User: The target is a sulfurtransferase TusA family protein from Chlorobium.

Target sequence: MKTLRRLFLANHDIAYTLDVQGISCPANAVRVKAAVGELKDGELLEVLVDEGEAVLRVARTLKDSGYRIVKVEPREQGLSVIVSKK

Starting nanobody, numbered sequentially along the chain: EVQLQASGGGFVQPGGSLRLSCAASGATSSNNYMGWFRQAPGKEREFVSAIYVGRGTRHYYADSVKGRFTISRDNSKNTVYLQMNSLRAEDTATYYCAWIEGLRGGLTRRYWGQGTQVTVSS

Here is the predicted structure of the unmutated complex.
Amino acid sequence: MKTLRRLFLANHDIAYTLDVQGISCPANAVRVKAAVGELKDGELLEVLVDEGEAVLRVARTLKDSGYRIVKVEPREQGLSVIVSKK
Amino acid sequence: EVQLQASGGGFVQPGGSLRLSCAASGATSSNNYMGWFRQAPGKEREFVSAIYVGRGTRHYYADSVKGRFTISRDNSKNTVYLQMNSLRAEDTATYYCAWIEGLRGGLTRRYWGQGTQVTVSS
Repeated sequence: MKTLRRLFLANHDIAYTLDVQGISCPANAVRVKAAVGELKDGELLEVLVDEGEAVLRVARTLKDSGYRIVKVEPREQGLSVIVSKK
Repeated sequence: EVQLQASGGGFVQPGGSLRLSCAASGATSSNNYMGWFRQAPGKEREFVSAIYVGRGTRHYYADSVKGRFTISRDNSKNTVYLQMNSLRAEDTATYYCAWIEGLRGGLTRRYWGQGTQVTVSS
């Protein structure tokens, strides 16, 4: 069963963007946790993050906090991680 | 909560011009931009232009629109305008106005208006 919200949100509605490129652990994770706390139902957060240790730490922080990673895409620099509330 | 009303879209031939307007209400303005993004069918939404709506003059354009589009503001009306000249078929998209505010820690909040359609075709 495909939810209407998934289909609708896949095309737009980024409510927040957080850029943590160039920010080391654990400060990047602290910022990500604060940002996801701002999300309301139906909103998406885009996290711009470096590849490697940074994205792994960010992903763990999101999973441990109960948020869902919707999509991960490469950008010209680093990665874009799209996050929603459960 | 910020609410945005976009208008001014339409159908125009290549080489023509359109002017988009976006009026904001319910906003508290401290460290924010207003701007335009666009989305063509099957593509991701992309940045077009933004202007700082506080003191001073700062504005930004995507490379694809520099020299053809001009963003401006009317501070007394919490309204921004996008003058689009020398329009091309590739400018065809739904144009969305956005309120863009910086928060602490590198976080940016966006509020979106409903889109207005711009169609450039012979």

The structures and binding outcomes discussed here all come from computation, not measurement.

The first trial mutates the binder's Leu107 to Phe. This CDR3 leucine rests against the target's Tyr16, Leu18 and Ala35. What happens?

Expert: The variant is a far poorer predicted binder, with no reliable placement on the target. Leucine sits between a strand and a helix, where a rigid aromatic ring may not fit.

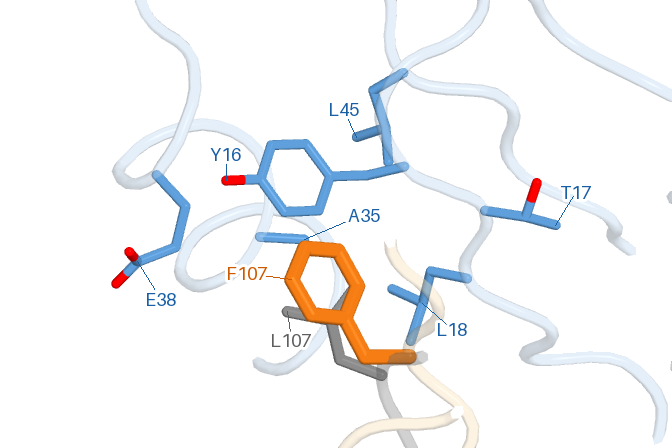
Leu107 to Phe near Tyr16, Leu18 and Ala35, with the old side chain gray, the new one orange and target residues blue. In every panel, a dashed line is a polar contact in that particular model; some don't hold up in repeat predictions, and the text doesn't count them.

User: What about Leu107 to Ala, at that same hydrophobic patch?

Expert: This is predicted to weaken binding greatly, and no dependable complex emerges. A methyl group probably leaves too much space unfilled, so the site seems sensitive to size in both directions.

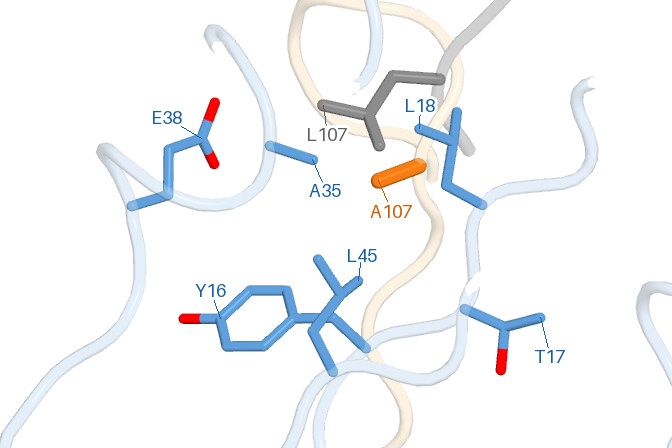
Leu107 to Ala beside the target's Tyr16, Leu18 and Ala35.

User: The binder's Arg110, in CDR3, pairs its backbone with the target's Ala15 and hydrogen-bonds to Thr17. How does Arg110 to Phe fare?

Expert: It is a better predicted binder and becomes the parent. Phe110 keeps the backbone pairing and lies against Thr17, while the binder's Arg109 gains a hydrogen bond to the Ala15 backbone. A neutral ring may cover this surface better than a flexible, charged chain.

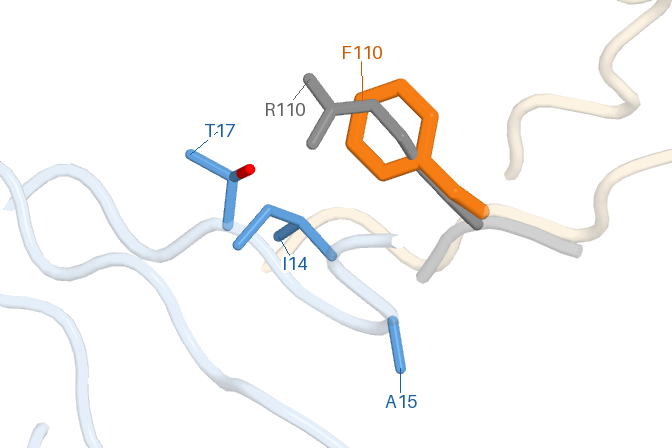
Arg110 to Phe with the target's Ile14, Ala15 and Thr17.

User: Take Arg109 to Gln with Phe110 to Met. Arg109 contacts the target's Ala15 and Tyr16 and forms a salt bridge with Glu43, while Phe110 meets Ala15 and Thr17.

Expert: The pair is expected to hurt badly, leaving the binding position uncertain. Glutamine cannot form the salt bridge and methionine lacks the ring, but this trial cannot separate their effects.

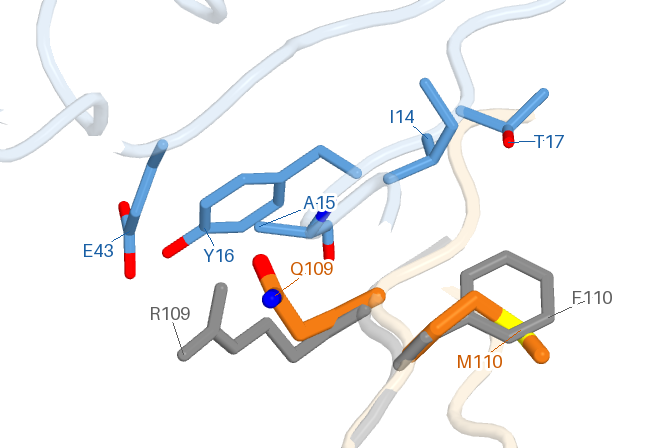
Arg109 to Gln and Phe110 to Met near the target's Ala15, Tyr16, Thr17 and Glu43.

User: And Leu107 to Ile with Arg109 to Lys? In the parent, the leucine touches the target's Tyr16 and Leu18, and the arginine reaches Ala15, Tyr16 and Glu43.

Expert: This variant is much less likely to bind, by the model, and has no convincing pose. Both mutations are conservative, but isoleucine branches closer to the backbone and lysine offers fewer hydrogen bonds. Either could matter.

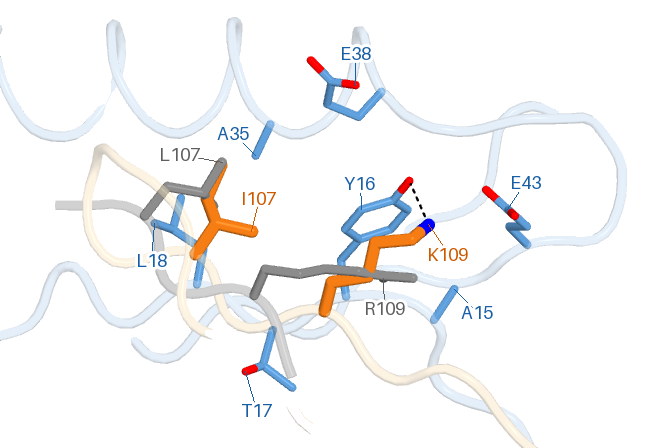
Leu107 to Ile and Arg109 to Lys among the target's Tyr16, Leu18 and Glu43.

User: Suppose Arg109 to Lys comes with Phe110 to Trp, changing the residues that face the target's Glu43 and Thr17, respectively.

Expert: Predicted binding is about the same, and the parent stays. Lys109 keeps the Glu43 salt bridge and the Tyr16 contact. Trp110 hydrogen-bonds to Thr17 and spreads over the target's Leu7, Ala10 and Ile14 through Tyr16. Lysine's acceptability here casts suspicion on Ile107 in the previous trial, although tryptophan could be offsetting a cost.

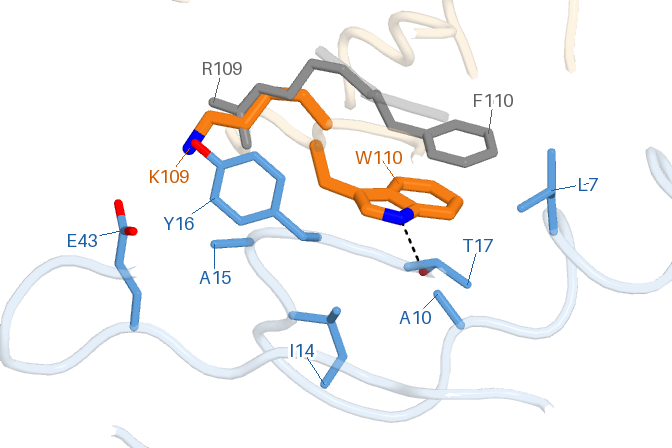
Arg109 to Lys and Phe110 to Trp with the target's Leu7, Ile14, Thr17 and Glu43.

User: The binder's Ser29, in CDR1, has no lasting contact with the target. What does Ser29 to Asp do?

Expert: It is predicted to weaken binding. Asp29 also stays off the target, and the binder's Tyr60 picks up a contact with the target's Met1. These contacts do not explain the loss.

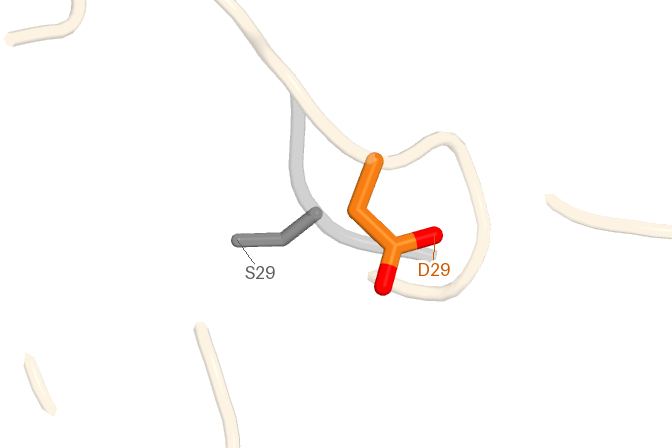
Ser29 to Asp, with no target residue near enough to draw.

User: How about Leu107 to His, where the leucine lies against the target's Tyr16 and Leu18?

Expert: The result is a far poorer predicted binder that cannot be placed with confidence. A polar ring is probably a bad match for a site that seems to need leucine's shape and hydrophobicity.

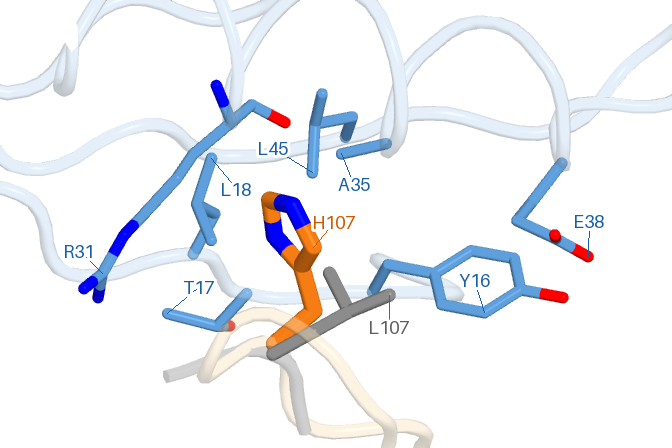
Leu107 to His near the target's Tyr16, Leu18 and Ala35.

User: Next is Phe110 to Lys, replacing the ring that covers the target's Thr17 beside the backbone bond to Ala15.

Expert: That is expected to hurt a great deal. Lys110 retains the Ala15 pairing but leaves Thr17 and hydrogen-bonds to the backbone of the target's Leu9. The binder's Leu103 also gains contact with Tyr16. Losing Thr17 and bringing a charge near hydrophobic residues may both be costly.

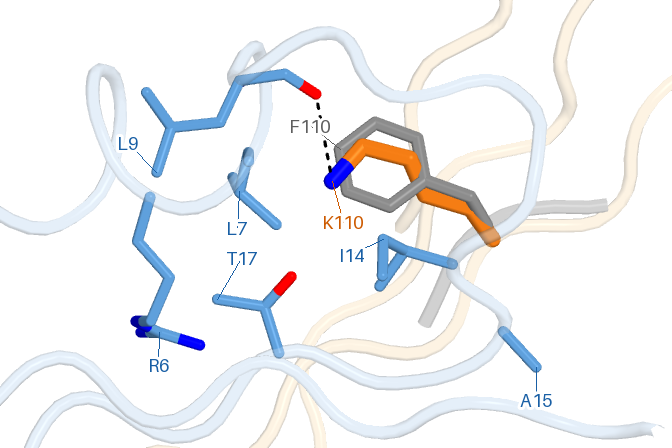
Phe110 to Lys with the target's Leu9, Ala15 and Thr17.

User: What of Arg109 to Ser alone? The arginine lies along the target's Ala15 and Tyr16 and pairs with Glu43.

Expert: Binding is predicted to weaken sharply, and no trustworthy pose remains. Serine can neither cover Tyr16 nor reach Glu43. Together with the glutamine and lysine variants, this suggests a need for a long, positive side chain.

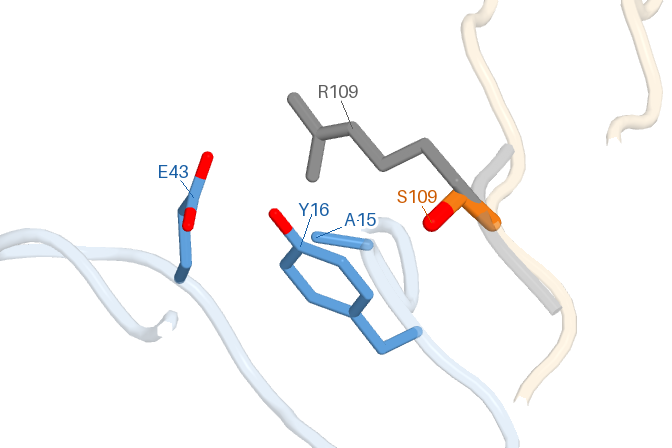
Arg109 to Ser near the target's Ala15, Tyr16 and Glu43.

User: The backbone of the binder's Gly105, in CDR3, hydrogen-bonds to Arg31 on a target helix. What comes of Gly105 to Phe?

Expert: It is about as likely to bind as the parent, by the model, and is not kept. The ring leans on Arg31 in place of the hydrogen bond. The binder's Phe47 and Ile100 gain contact with the target's Leu4, and Phe110 with Leu7. There seems to be room for bulk, but little reward.

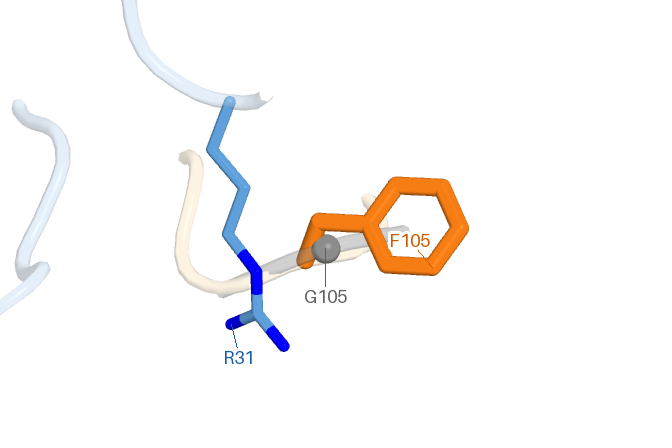
Gly105 to Phe beside the target's Arg31.

User: And Thr108 to Gln? This CDR3 threonine pairs its backbone with the target's Thr17.

Expert: It makes a poorer predicted binder. Gln108 keeps the pairing and adds a hydrogen bond to Thr17. Despite some new packing elsewhere, the binder loses Gly106's backbone bond to Asp19, Arg109's bond to Ala15 and Arg45's salt bridge with Asp13. Threonine favors an extended backbone, which may help hold CDR3 along the target strand.

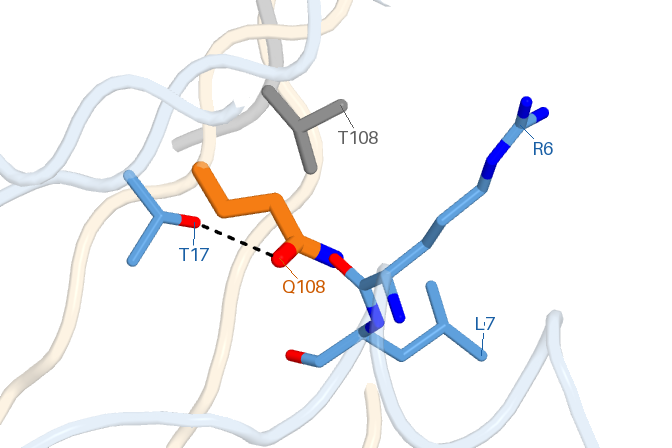
Thr108 to Gln with the target's Arg6, Leu7 and Thr17.

User: What if the ring next to the target's Ala15 and Thr17 is replaced through Phe110 to Asn?

Expert: Predicted binding is essentially unchanged, so Phe110 stays. Asn110 keeps the backbone pairing, touches Ala15, and hydrogen-bonds to Thr17 and the Ile14 backbone, while Arg109 loses its packing against Ala15. Well-placed neutral hydrogen bonds can apparently stand in for the ring.

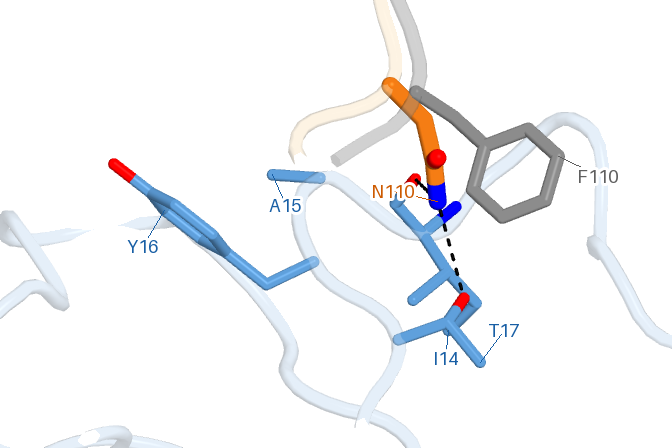
Phe110 to Asn with the target's Ile14, Ala15 and Thr17.

User: Consider Leu103 to Trp with Gly106 to Ala, both in CDR3. Leu103 only grazes the target's Tyr16, and Gly106 pairs its backbone with Asp19.

Expert: Together they leave the nanobody far less likely to bind, by the model, with no well-defined complex. Tryptophan might crowd the interface, or alanine might disturb the loop's shape, but neither is tested alone.

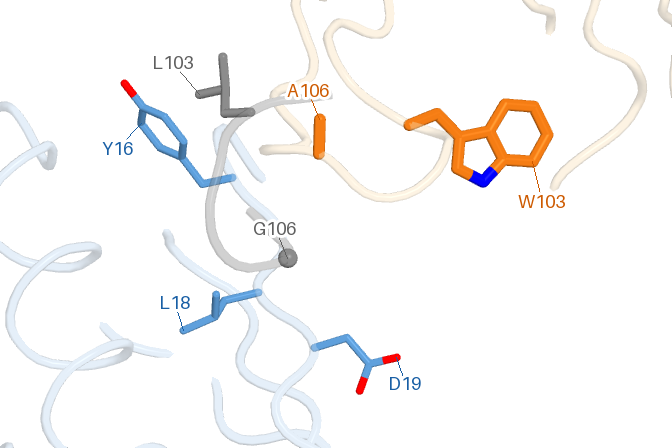
Leu103 to Trp and Gly106 to Ala near the target's Tyr16, Leu18 and Asp19.

User: How does Phe110 to Met do by itself, given the ring's place beside the target's Ala15 and Thr17?

Expert: It is expected to hurt. Met110 keeps the backbone pairing and touches the target's Leu7 and Ala15, but not Thr17. The binder's Phe37 gains contact with Leu7, and its Arg45 trades the Asp13 salt bridge for contact with His12. As with lysine, leaving Thr17 may be the problem, so hydrophobicity alone seems insufficient.

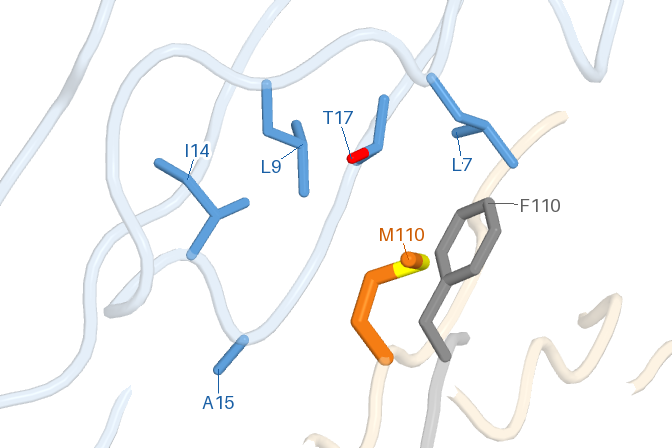
Phe110 to Met with the target's Leu7, Ala15 and Thr17.

User: The binder's Gly102, in CDR3, makes no consistent target contact. What does Gly102 to Pro do?

Expert: It is predicted to strengthen binding, and this variant becomes the parent. Pro102 sits against Leu7 in the target's N-terminal helix. Phe110 gains contact with Ile14, and Arg109 hydrogen-bonds to Tyr16 instead of Ala15. Proline plausibly stiffens the loop while adding a small hydrophobic surface.

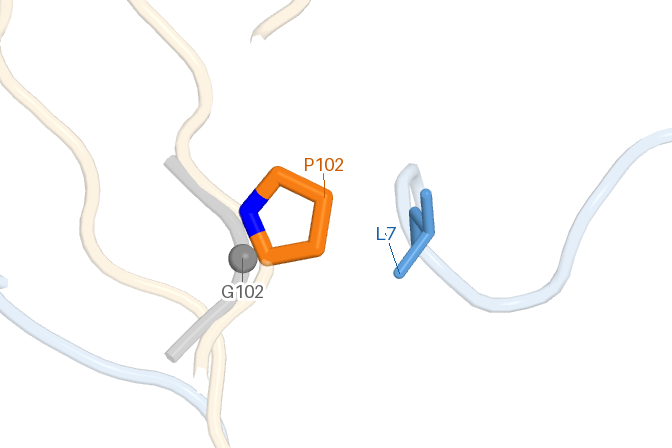
Gly102 to Pro beside the target's Leu7.

User: Now take Pro102 to Leu with Arg104 to His. The proline touches the target's Leu7, while Arg104, also in CDR3, has no stable contact.

Expert: This is a poorer predicted binder. Leu102 only brushes Leu7, and His104 stays clear of the target. The binder's Tyr33 loses Leu7, and its Glu44 and Arg45 lose hydrogen bonds to Asn11, though Glu44 gains a salt bridge with the target's Arg75. A looser loop would fit these shifts, but His104 may share responsibility.

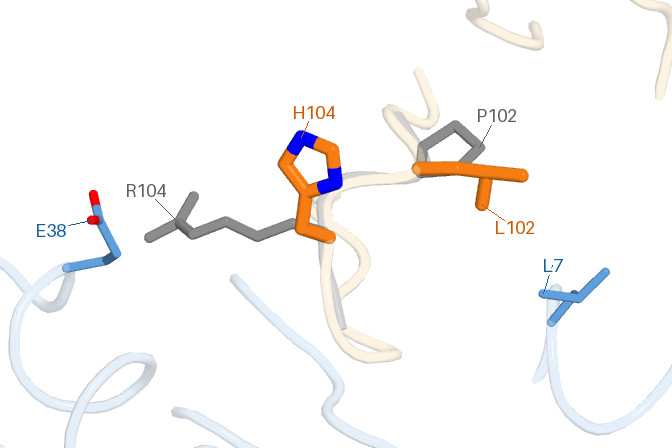
Pro102 to Leu and Arg104 to His with the target's Leu7 and Glu38.

User: What about Thr57 to Tyr with Phe110 to Asn? Thr57, in CDR2, makes no regular contact, while Phe110 now covers the target's Ala10, Ile14 and Thr17 and pairs with Ala15.

Expert: The combination is predicted to weaken binding. Tyr57 does not engage the target, and Asn110 holds Ala15 and Thr17 but gives up Ala10 and Ile14. The binder's Glu44 and Arg45 lose their bonds to Asn11, as other framework contacts form with Asn11 and His12. The ring may matter more in this parent, though Tyr57 could also contribute.

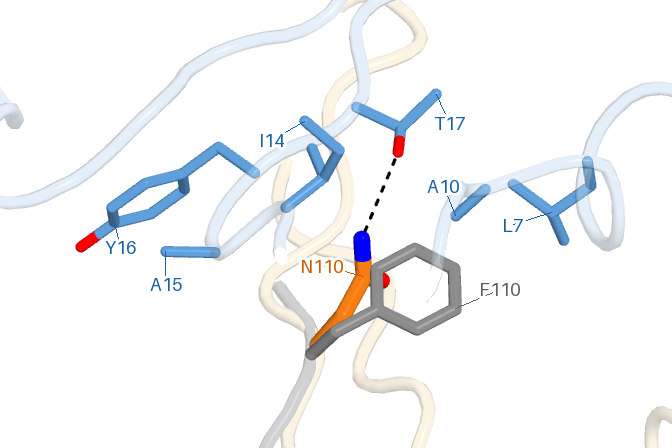
Phe110 to Asn with the target's Ala10, Ile14, Ala15 and Thr17.

User: And Glu101 to Arg with Gly106 to Asn? Glu101, in CDR3, has no persistent target contact, and Gly106 pairs its backbone with the target's Asp19.

Expert: The pair is expected to help, and both mutations are carried forward. Arg101 makes no steady contact either. Asn106 keeps the pairing, adds another hydrogen bond to the Asp19 backbone and one to the target's Arg6, and rests against both residues. Its amide offers a plausible explanation, but the charge reversal at 101 may also count.

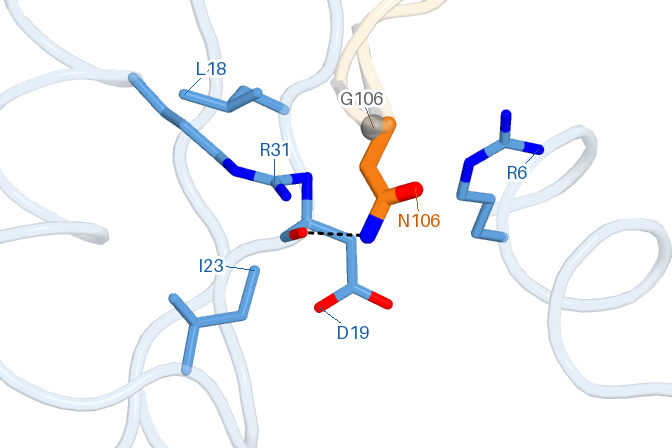
Gly106 to Asn with the target's Arg6, Asp19 and Arg31.

User: Which design is best overall, and what does this target want from a binder?

Expert: The best carries Glu101 to Arg, Gly102 to Pro, Gly106 to Asn and Arg110 to Phe. It is a far better predicted binder than the start, with a confidently modelled interface.

Final sequence: EVQLQASGGGFVQPGGSLRLSCAASGATSSNNYMGWFRQAPGKEREFVSAIYVGRGTRHYYADSVKGRFTISRDNSKNTVYLQMNSLRAEDTATYYCAWIRPLRGNLTRFYWGQGTQVTVSS

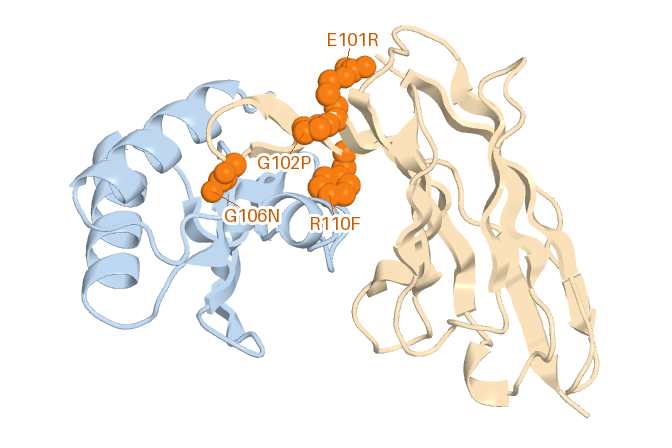
The whole final complex, with the target pale blue, the binder pale orange and side chains that differ from the start as orange spheres.

The predictions favor a CDR3 that runs alongside the target's strand, with binder positions 106, 108 and 110 pairing with the backbones of Asp19, Thr17 and Ala15. Along that stretch, they favor leucine at 107 against Tyr16 and Leu18, threonine at 108, and a long, positive side chain at 109 for Glu43. Position 110 does best with a neutral residue that engages Thr17, with phenylalanine the best-supported choice. Proline suits 102, and asparagine suits 106, at least alongside Arg101.

In the final model, the binder's Tyr33, Phe37, Phe47, Ala50, Tyr60 and Ile100 also gather around the target's Phe8, and its Arg45 holds Asn11 and Asp13, though no trial tests these positions.

The predictions argue against resizing Leu107 or making it polar, removing the charge at 109, and placing glutamine at 108, aspartate at 29, or lysine or methionine at 110. They favor added contacts that leave the backbone pairing intact.